Biochemist: This site on the bacterial UPF0434 protein Dret_0718 mixes greasy and charged side chains, so an antibody must cover nonpolar surface without burying unpaired charges.

The target: MSINKELLDLLACPQCKGELEPTGAEDGLICHSCAVVYPVEDGIPVMLIDEAVSLSDWEAGKRRKHP

The starting Fv: VH: QVQLVQSGAEVKKPGSSVKVSCKASGGEESVKFLGWVRQAPGQGLEWVGSVRMKSDYANYARKFQGRVTITADKSSNIAYMELTSLRFEDTAVYYCARTGNVRDSESGSGGRIGMDVWGQGTTVTVSS VL: QSALTQPPSASGSPGQSVTISCTGTYNERYMPHWISWYQQHAGKVPKLMIFEVNQRASGVPDRFSGSKSGNTASLTVSGLQAEDEADYYCSSLDLRNIAHVFGGGTKLTVL

Predicted complex (target, then binder):
């Protein structure tokens, strides 16, 4: 299990402060209200607005490239 | 408006245990998490652990794992911190504080992972 | 052994500005937006001054401001007053260990 449930209770969307839902693979945290996914890297959420991927892009398999 | 009132000072011997209480009043429904922070004389702030009041789920700093138990009684709005196998180094003021949940818009500034309401502190002295 | 490093002391004269740094040992991707700053006068309970990097808590004067660049957060106290003499702590959530972390504290002296 890559995402701790109690960590989810501490986190919110950095844009709207709404709830986050793990993706099925637990490689992202979905904000449905903002329609974005925040990537989870090595079990650590990347909670940066400018690193978020649109939900539609995420579902199409698109991901941000690491520099 | 919410206030956190802690139990009184304690003097304990090495090897014993201490249990400190923290009661929320005057807006206790806004208290979703209570954190415990200690400060040894002349030292900085150190997080000990936190508890989610609704579920009684606690999380602890690695340093205290195995010696600390943090619990919550949501019916009374009281959280407890128990520290066992006390050492001289555990002499400190122990604070409870409201720790927000960023998803909870009901708690105002406390929903931002800030400790915005603090108890008065409980001095625990470990002495032989 | 704090993951957040602060200078142990800072000083300034009344009316000047002082900046206190708080540097994480993680890359900036894991030092989240939830940097907080606390003020503690001698013998008093800590007081939340800044949360979410740059948001002032209720009742905090606007001469207190926060910012962040990379892994370093900063607290700036402008128009320094004698009452600002206190210890200042930064804090964040350590996402790797799911733990709240405090910096070691900075003693601000008003000359």
């Amino acid at each position: 299990m890559s995402i701790n449930k109690e960590l989810l209770d501490l986190l919110a969307c950095p844009q709207c402060k709404g709830e986050l839902e793990p993706t099925g693979a637990e490689d992202g945290l979905i904000c449905h209200s903002c329609a974005v996914v925040y990537p989870v890297e090595d079990g650590i959420p990347v909670m940066l607005i400018d690193e978020a991927v649109s939900l539609s892009d995420w579902e199409a398999g698109k991901r941000r490239k690491h520099p | 408006q919410v206030q956190l009132v802690q139990s009184g000072a304690e003097v304990k011997k090495p090897g014993s245990s201490v249990k400190v209480s923290c009661k929320a009043s005057g807006g206790e429904e806004s208290v979703k998490f209570l954190g415990w922070v200690r400060q040894a004389p002349g030292q900085g702030l150190e997080w000990v652990g936190s508890v989610r009041m609704k579920s009684d789920y606690a999380n602890y700093a690695r340093k205290f794992q195995g010696r600390v138990t943090i619990t919550a009684d949501k019916s009374s709005n009281i959280a407890y911190m128990e520290l066992t196998s006390l050492r001289f180094e555990d002499t400190a003021v122990y604070y409870c504080a409201r720790t927000g949940n960023v998803r909870d818009s009901e708690s105002g500034s406390g929903g931002r992972i800030g400790m915005d309401v603090w108890g008065q502190g409980t001095t625990v002295t470990v002495s032989s | 052994q704090s993951a957040l490093t602060q200078p142990p002391s800072a000083s300034g004269s009344p009316g000047q500005s002082v900046t206190i740094s708080c540097t994480g040992t993680y890359n900036e991707r894991y030092m989240p937006h939830w940097i907080s700053w606390y003020q503690q006068h001698a013998g008093k309970v800590p007081k939340l001054m800044i949360f979410e990097v740059n948001q002032r808590a209720s009742g905090v004067p606007d001469r207190f401001s926060g910012s962040k660049s990379g892994n370093t957060a900063s607290l700036t106290v402008s128009g320094l007053q004698a009452e600002d003499e206190a210890d200042y702590y930064c804090s964040s959530l350590d996402l790797r260990n799911i733990a709240h972390v405090f910096g070691g504290g900075t003693k601000l002296t008003v000359l």

Structural biologist: All structures and outcomes here are computed, not measured. H: and L: mark the binder's heavy and light chains, each numbered sequentially. Target residues have no prefix.

Biochemist: The start is our running best, though it has no reliable pose to read contacts from. Do L:R29S and L:Y30N, in CDR-L1, make it tighter or looser?

Structural biologist: Looser, by prediction, so both are dropped. The pose remains uncertain, leaving the cause unknown.

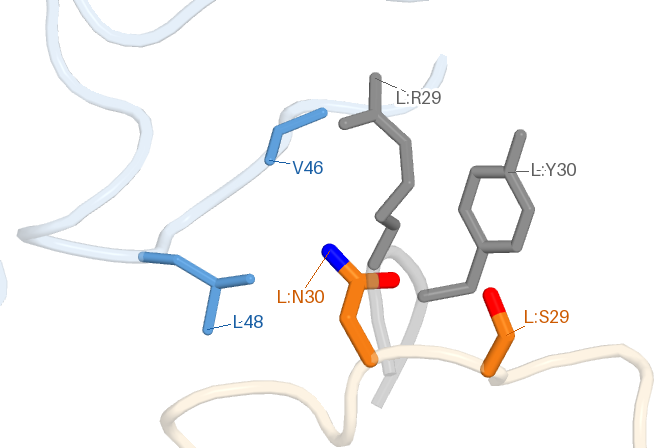
L:R29S and L:Y30N near target V46 and L48, with the old binder overlaid on the new pose, old side chains gray, new ones orange and target residues blue. In every panel, a dashed line is a polar contact in that particular model; a bond that most other predictions lack is treated as absent in the text.

Biochemist: Would H:V102L in CDR-H3 with L:H33I in CDR-L1 hurt how it sticks?

Structural biologist: No, likely no real effect. There is still no dependable pose, and we keep the start.

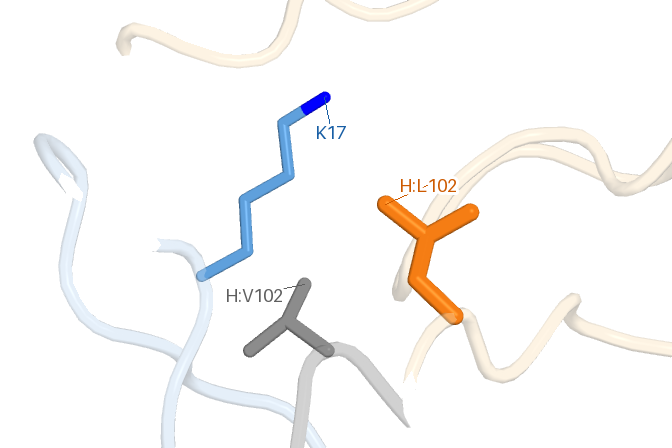
H:V102L near target K17, with the old binder overlaid on the new pose.

Biochemist: Rank H:R52W in CDR-H2 plus L:W34Y in CDR-L1 against the start. Which binds more strongly?

Structural biologist: The variant is predicted to, and becomes the running best. A credible pose emerges: H:W52 lies against helical E6 and L10 and hydrogen-bonds to the E6 backbone, while L:Y34 meets L11 and M47 and bonds to the A12 backbone. Both rings pair nonpolar cover with a polar anchor, so either could be responsible.

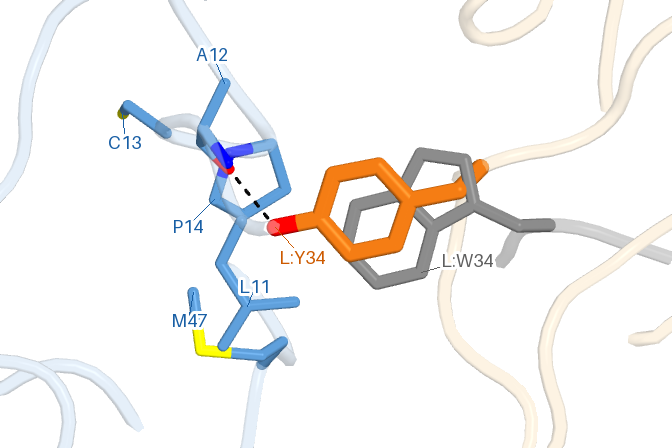
L:W34Y among target L11, A12, P14 and M47.

Biochemist: L:I98 in CDR-L3 touches N4 and L7. Is L:I98V a gain or a loss?

Structural biologist: Neither, as modelled, so isoleucine stays. Valine keeps L7 but misses N4, and L:E52 leaves K17. Those lost contacts apparently matter little here.

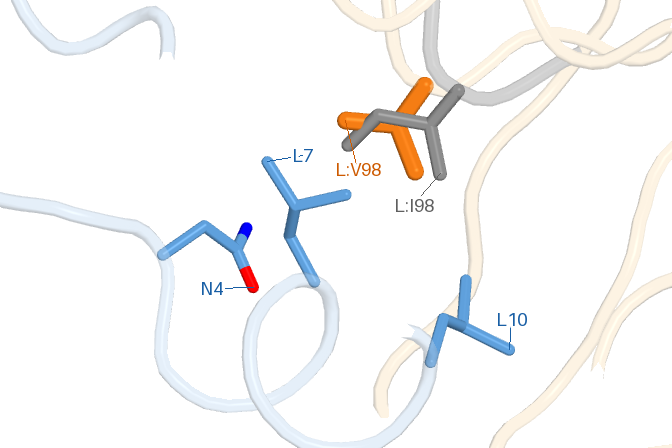
L:I98V beside target N4, L7 and L10.

Biochemist: L:Q55 in CDR-L2 has no consistent partner. Would L:Q55E compromise the hold?

Structural biologist: Unlikely; the hold is expected to tighten, and we keep the change. Glutamate forms a salt bridge with K17, which also gains a hydrogen bond from L:N54. Engaging that lysine plausibly outweighs losing the bond between H:R112 and the D9 backbone.

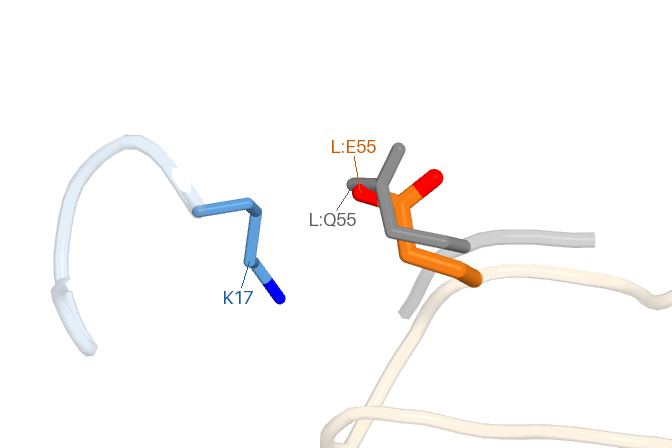
L:Q55E beside target K17.

Biochemist: L:R29 forms salt bridges with E41 and E51 and touches V46; L:L95 in CDR-L3 contacts M47. Is L:R29K with L:L95Y tighter or looser than the running best?

Structural biologist: Predicted looser, so neither stays. The pose becomes uncertain. Lysine may bridge two acids less well, or tyrosine may crowd M47.

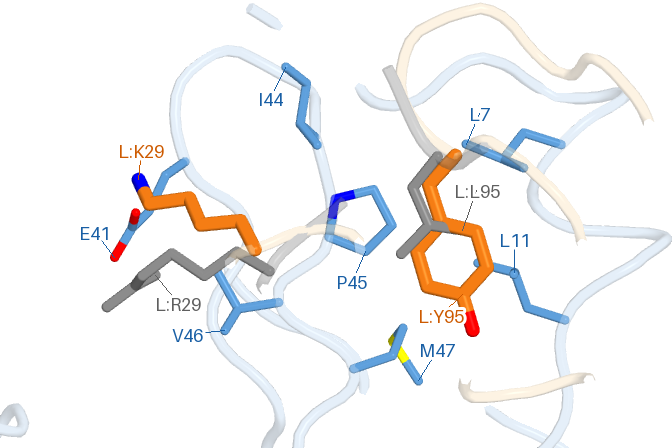
L:R29K and L:L95Y overlaid on the earlier pose, near target E41, V46 and M47.

Biochemist: H:Y57 in CDR-H2 touches E6, and H:I113 in CDR-H3 touches L10. Would H:Y57T with H:I113L hurt?

Structural biologist: No, they're predicted to help, and both carry forward. Threonine makes no lasting contact, leucine keeps L10, and H:W52 gains L7, although H:R112 loses contacts, including its E19 salt bridge. A better fit around the helix's leucines might compensate.

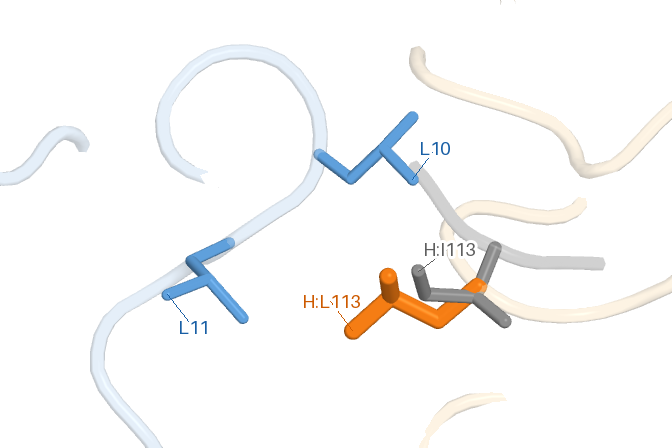
H:I113L beside target L10 and L11.

Biochemist: H:S55 in CDR-H2 hydrogen-bonds to E6, H:R103 in CDR-H3 has no regular partner, and L:R96 in CDR-L3 rests against I44. Are H:S55R, H:R103K and L:R96Y together a gain or a loss?

Structural biologist: A large predicted loss, so they're discarded. No trustworthy pose remains. Arginine may be too bulky beside E6, but no single change can be blamed.

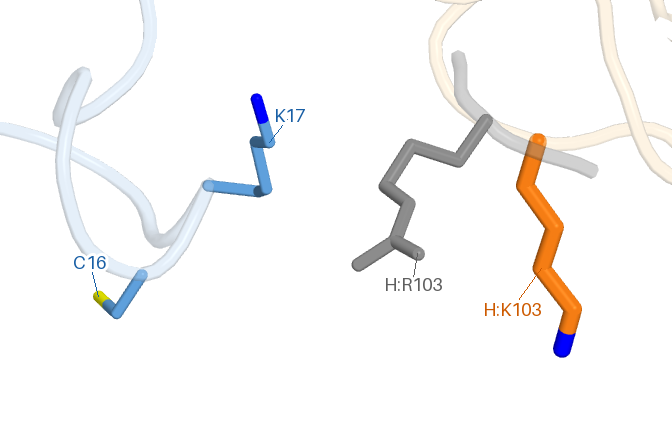
H:R103K near target C16 and K17.

Biochemist: Besides its salt bridges, L:R29 now contacts V46, L48 and H66. L:Y30 touches I44, and L:Y34 has L11, M47 and the A12 backbone. Would L:R29Y, L:Y30E and L:Y34F compromise the hold?

Structural biologist: Yes, that's the prediction, and the running best stands. L:Y29 keeps V46 and hydrogen-bonds to E41, but cannot form salt bridges. L:E30 only grazes L48, and L:F34, lacking the hydroxyl, just brushes A12 and M47. Lost polar anchors and thinner packing could both contribute.

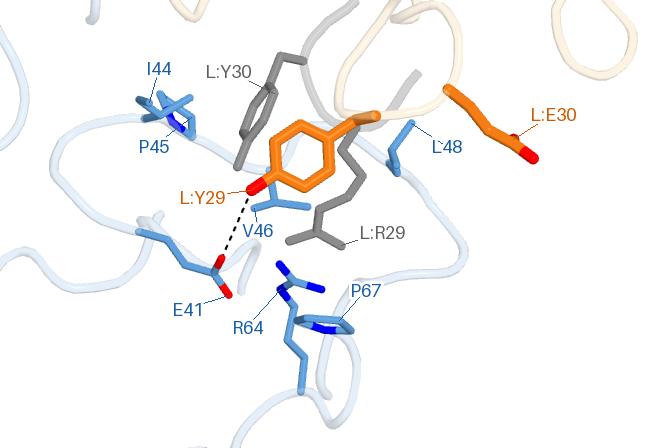
L:R29Y and L:Y30E near target E41, I44, V46 and L48.

Biochemist: H:L113 contacts L10, L:R29 pairs with its glutamates, and L:E52 in CDR-L2 lies against K17. Tighter or looser with H:L113Y, L:R29A and L:E52P?

Structural biologist: Much looser in the prediction, so none is kept. The binder shifts: tyrosine meets L11 instead, alanine hardly reaches E41 or V46, proline has no stable contact, and L:L95 leaves M47. Lost charge pairing and extra bulk near L10 are plausible causes.

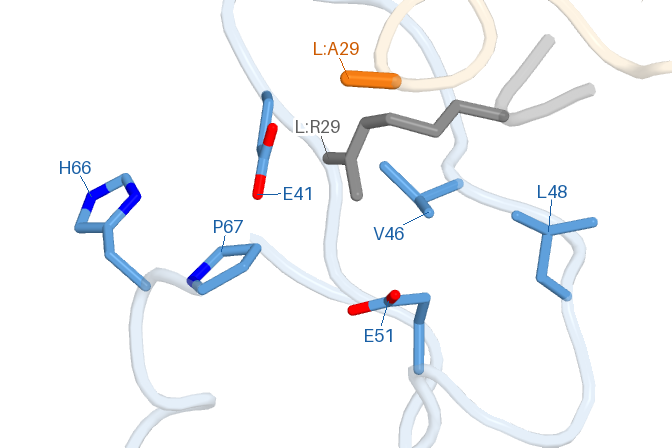
L:R29A near target E41, V46, L48 and E51.

Biochemist: L:L95 sits against L7 and M47, and L:I98 against N4 and L7. Would L:L95D with L:I98L hurt?

Structural biologist: Yes, they're predicted to hurt badly, and are dropped. The binder can no longer be placed reliably. I suspect the cost of burying aspartate between greasy side chains, though the change at L:98 may contribute.

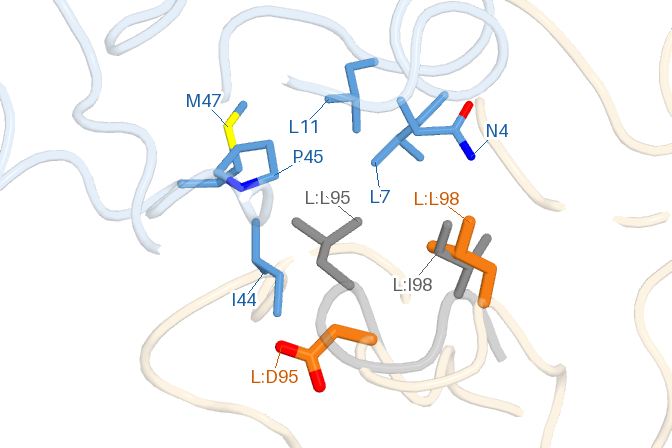
L:L95D and L:I98L near target N4, L7 and M47.

Biochemist: L:P32 in CDR-L1 touches M47 and L48, and L:R96 touches I44. How does L:P32I with L:R96N rank against the running best?

Structural biologist: The running best is modelled as far stronger and stays. Isoleucine finds no lasting contact, and asparagine trades I44 for a hydrogen bond to the D42 backbone. L:R29 also loses packing against V46 and H66, and L:Y34 against M47, so proline may have been shaping their loop.

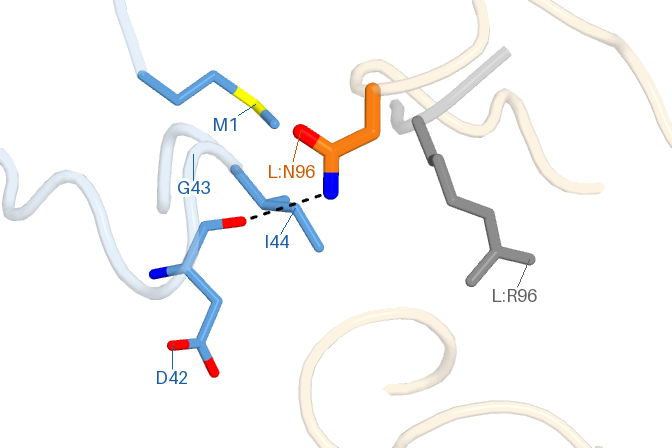
L:R96N near target D42, G43 and I44, with the old binder overlaid on the new pose.

Biochemist: In CDR-H1, H:E29 has no consistent contact and H:K32 forms a salt bridge with D9. L:E52 still touches K17. Gain or loss for H:E29S, H:K32R and L:E52I?

Structural biologist: A computed gain, giving a new running best. Isoleucine covers P14 as well as K17, while serine stays unengaged and arginine only skims D9. H:T99 picks up L10, and H:V102 reaches G18 and E19. Broader packing may offset the lost salt bridges, including that of L:E55.

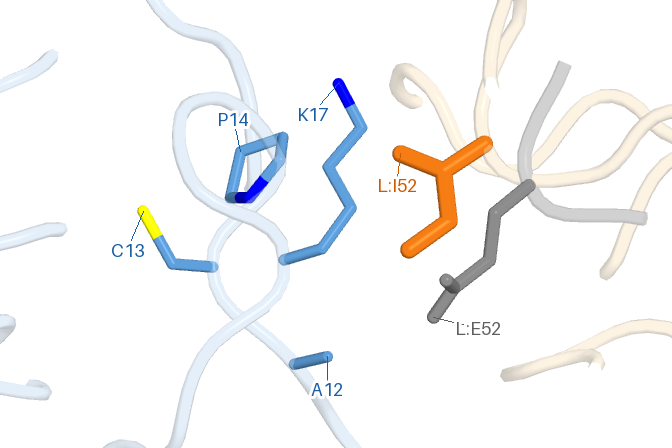
L:E52I beside target P14 and K17.

Biochemist: H:N101 in CDR-H3 bonds to the D9 backbone and touches L10; L:H33 contacts P14, L48 and I49. Would H:N101S with L:H33A compromise the hold?

Structural biologist: Unlikely; it's predicted to tighten, and both are kept. Serine retains L10, alanine meets M47, and L:P32 moves from M47 to L48. Smaller residues may let the loops settle, but the contacts alone don't explain the gain.

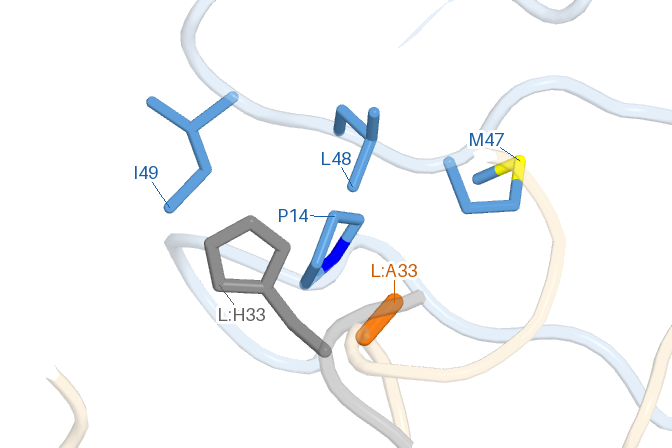
L:H33A among target P14, M47, L48 and I49.

Biochemist: H:S55 hydrogen-bonds to E6 through both backbone and side chain, and H:G100 in CDR-H3 grazes L10. Is H:S55N with H:G100P tighter or looser?

Structural biologist: Far looser, as computed, so both are dropped. Asparagine still bonds to E6 but loses the backbone bond, and proline only brushes L10. H:R112 releases the K17 backbone and L:I52 leaves P14, although L:E55 regains its salt bridge. A poorer fit at E6 or a strained CDR-H3 could be responsible.

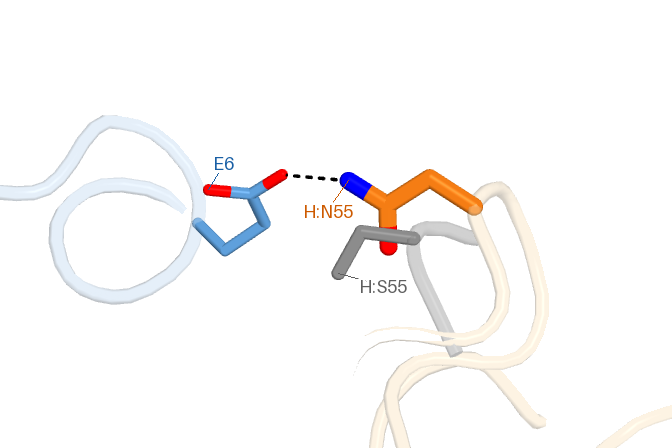
H:S55N beside target E6.

Biochemist: Which design is best overall?

Structural biologist: The one carrying H:E29S, H:K32R, H:R52W, H:Y57T, H:N101S, H:I113L, L:H33A, L:W34Y, L:E52I and L:Q55E. It is predicted to bind far better than the start, with a confidently modelled interface.

Its sequence: VH: QVQLVQSGAEVKKPGSSVKVSCKASGGESSVRFLGWVRQAPGQGLEWVGSVWMKSDTANYARKFQGRVTITADKSSNIAYMELTSLRFEDTAVYYCARTGSVRDSESGSGGRLGMDVWGQGTTVTVSS VL: QSALTQPPSASGSPGQSVTISCTGTYNERYMPAYISWYQQHAGKVPKLMIFIVNERASGVPDRFSGSKSGNTASLTVSGLQAEDEADYYCSSLDLRNIAHVFGGGTKLTVL

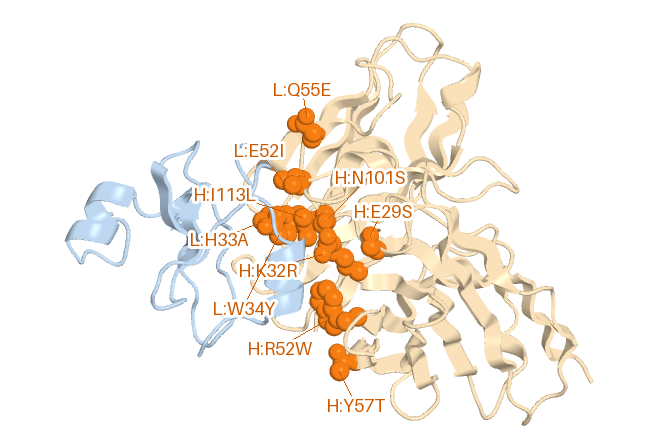
The whole final complex, with the target pale blue, the binder pale orange and side chains that differ from the start as orange spheres.

Biochemist: So what does this target want from a binder?

Structural biologist: The predictions favor nonpolar cover for L7, L10, L11 and M47, from aromatic H:W52 and L:Y34 and aliphatic H:L113, L:L95 and L:I98, where valine also serves. Nearby, L:I52 covers P14, and L:Y30 and L:R96 meet I44. Polar groups get matching partners: L:R29 for E41 and E51, H:S55 for E6, L:N54 for K17, and the L:Y34 hydroxyl for the A12 backbone. An acid at L:55 is favored when introduced, though its salt bridge doesn't persist.

Most changes come in groups, so individual preferences are inferences. With that caution, the predictions favor small residues at H:101 and L:33 and keeping L:P32. They argue against replacing L:R29, putting charge or a ring at L:95, enlarging H:S55, or introducing proline at H:100.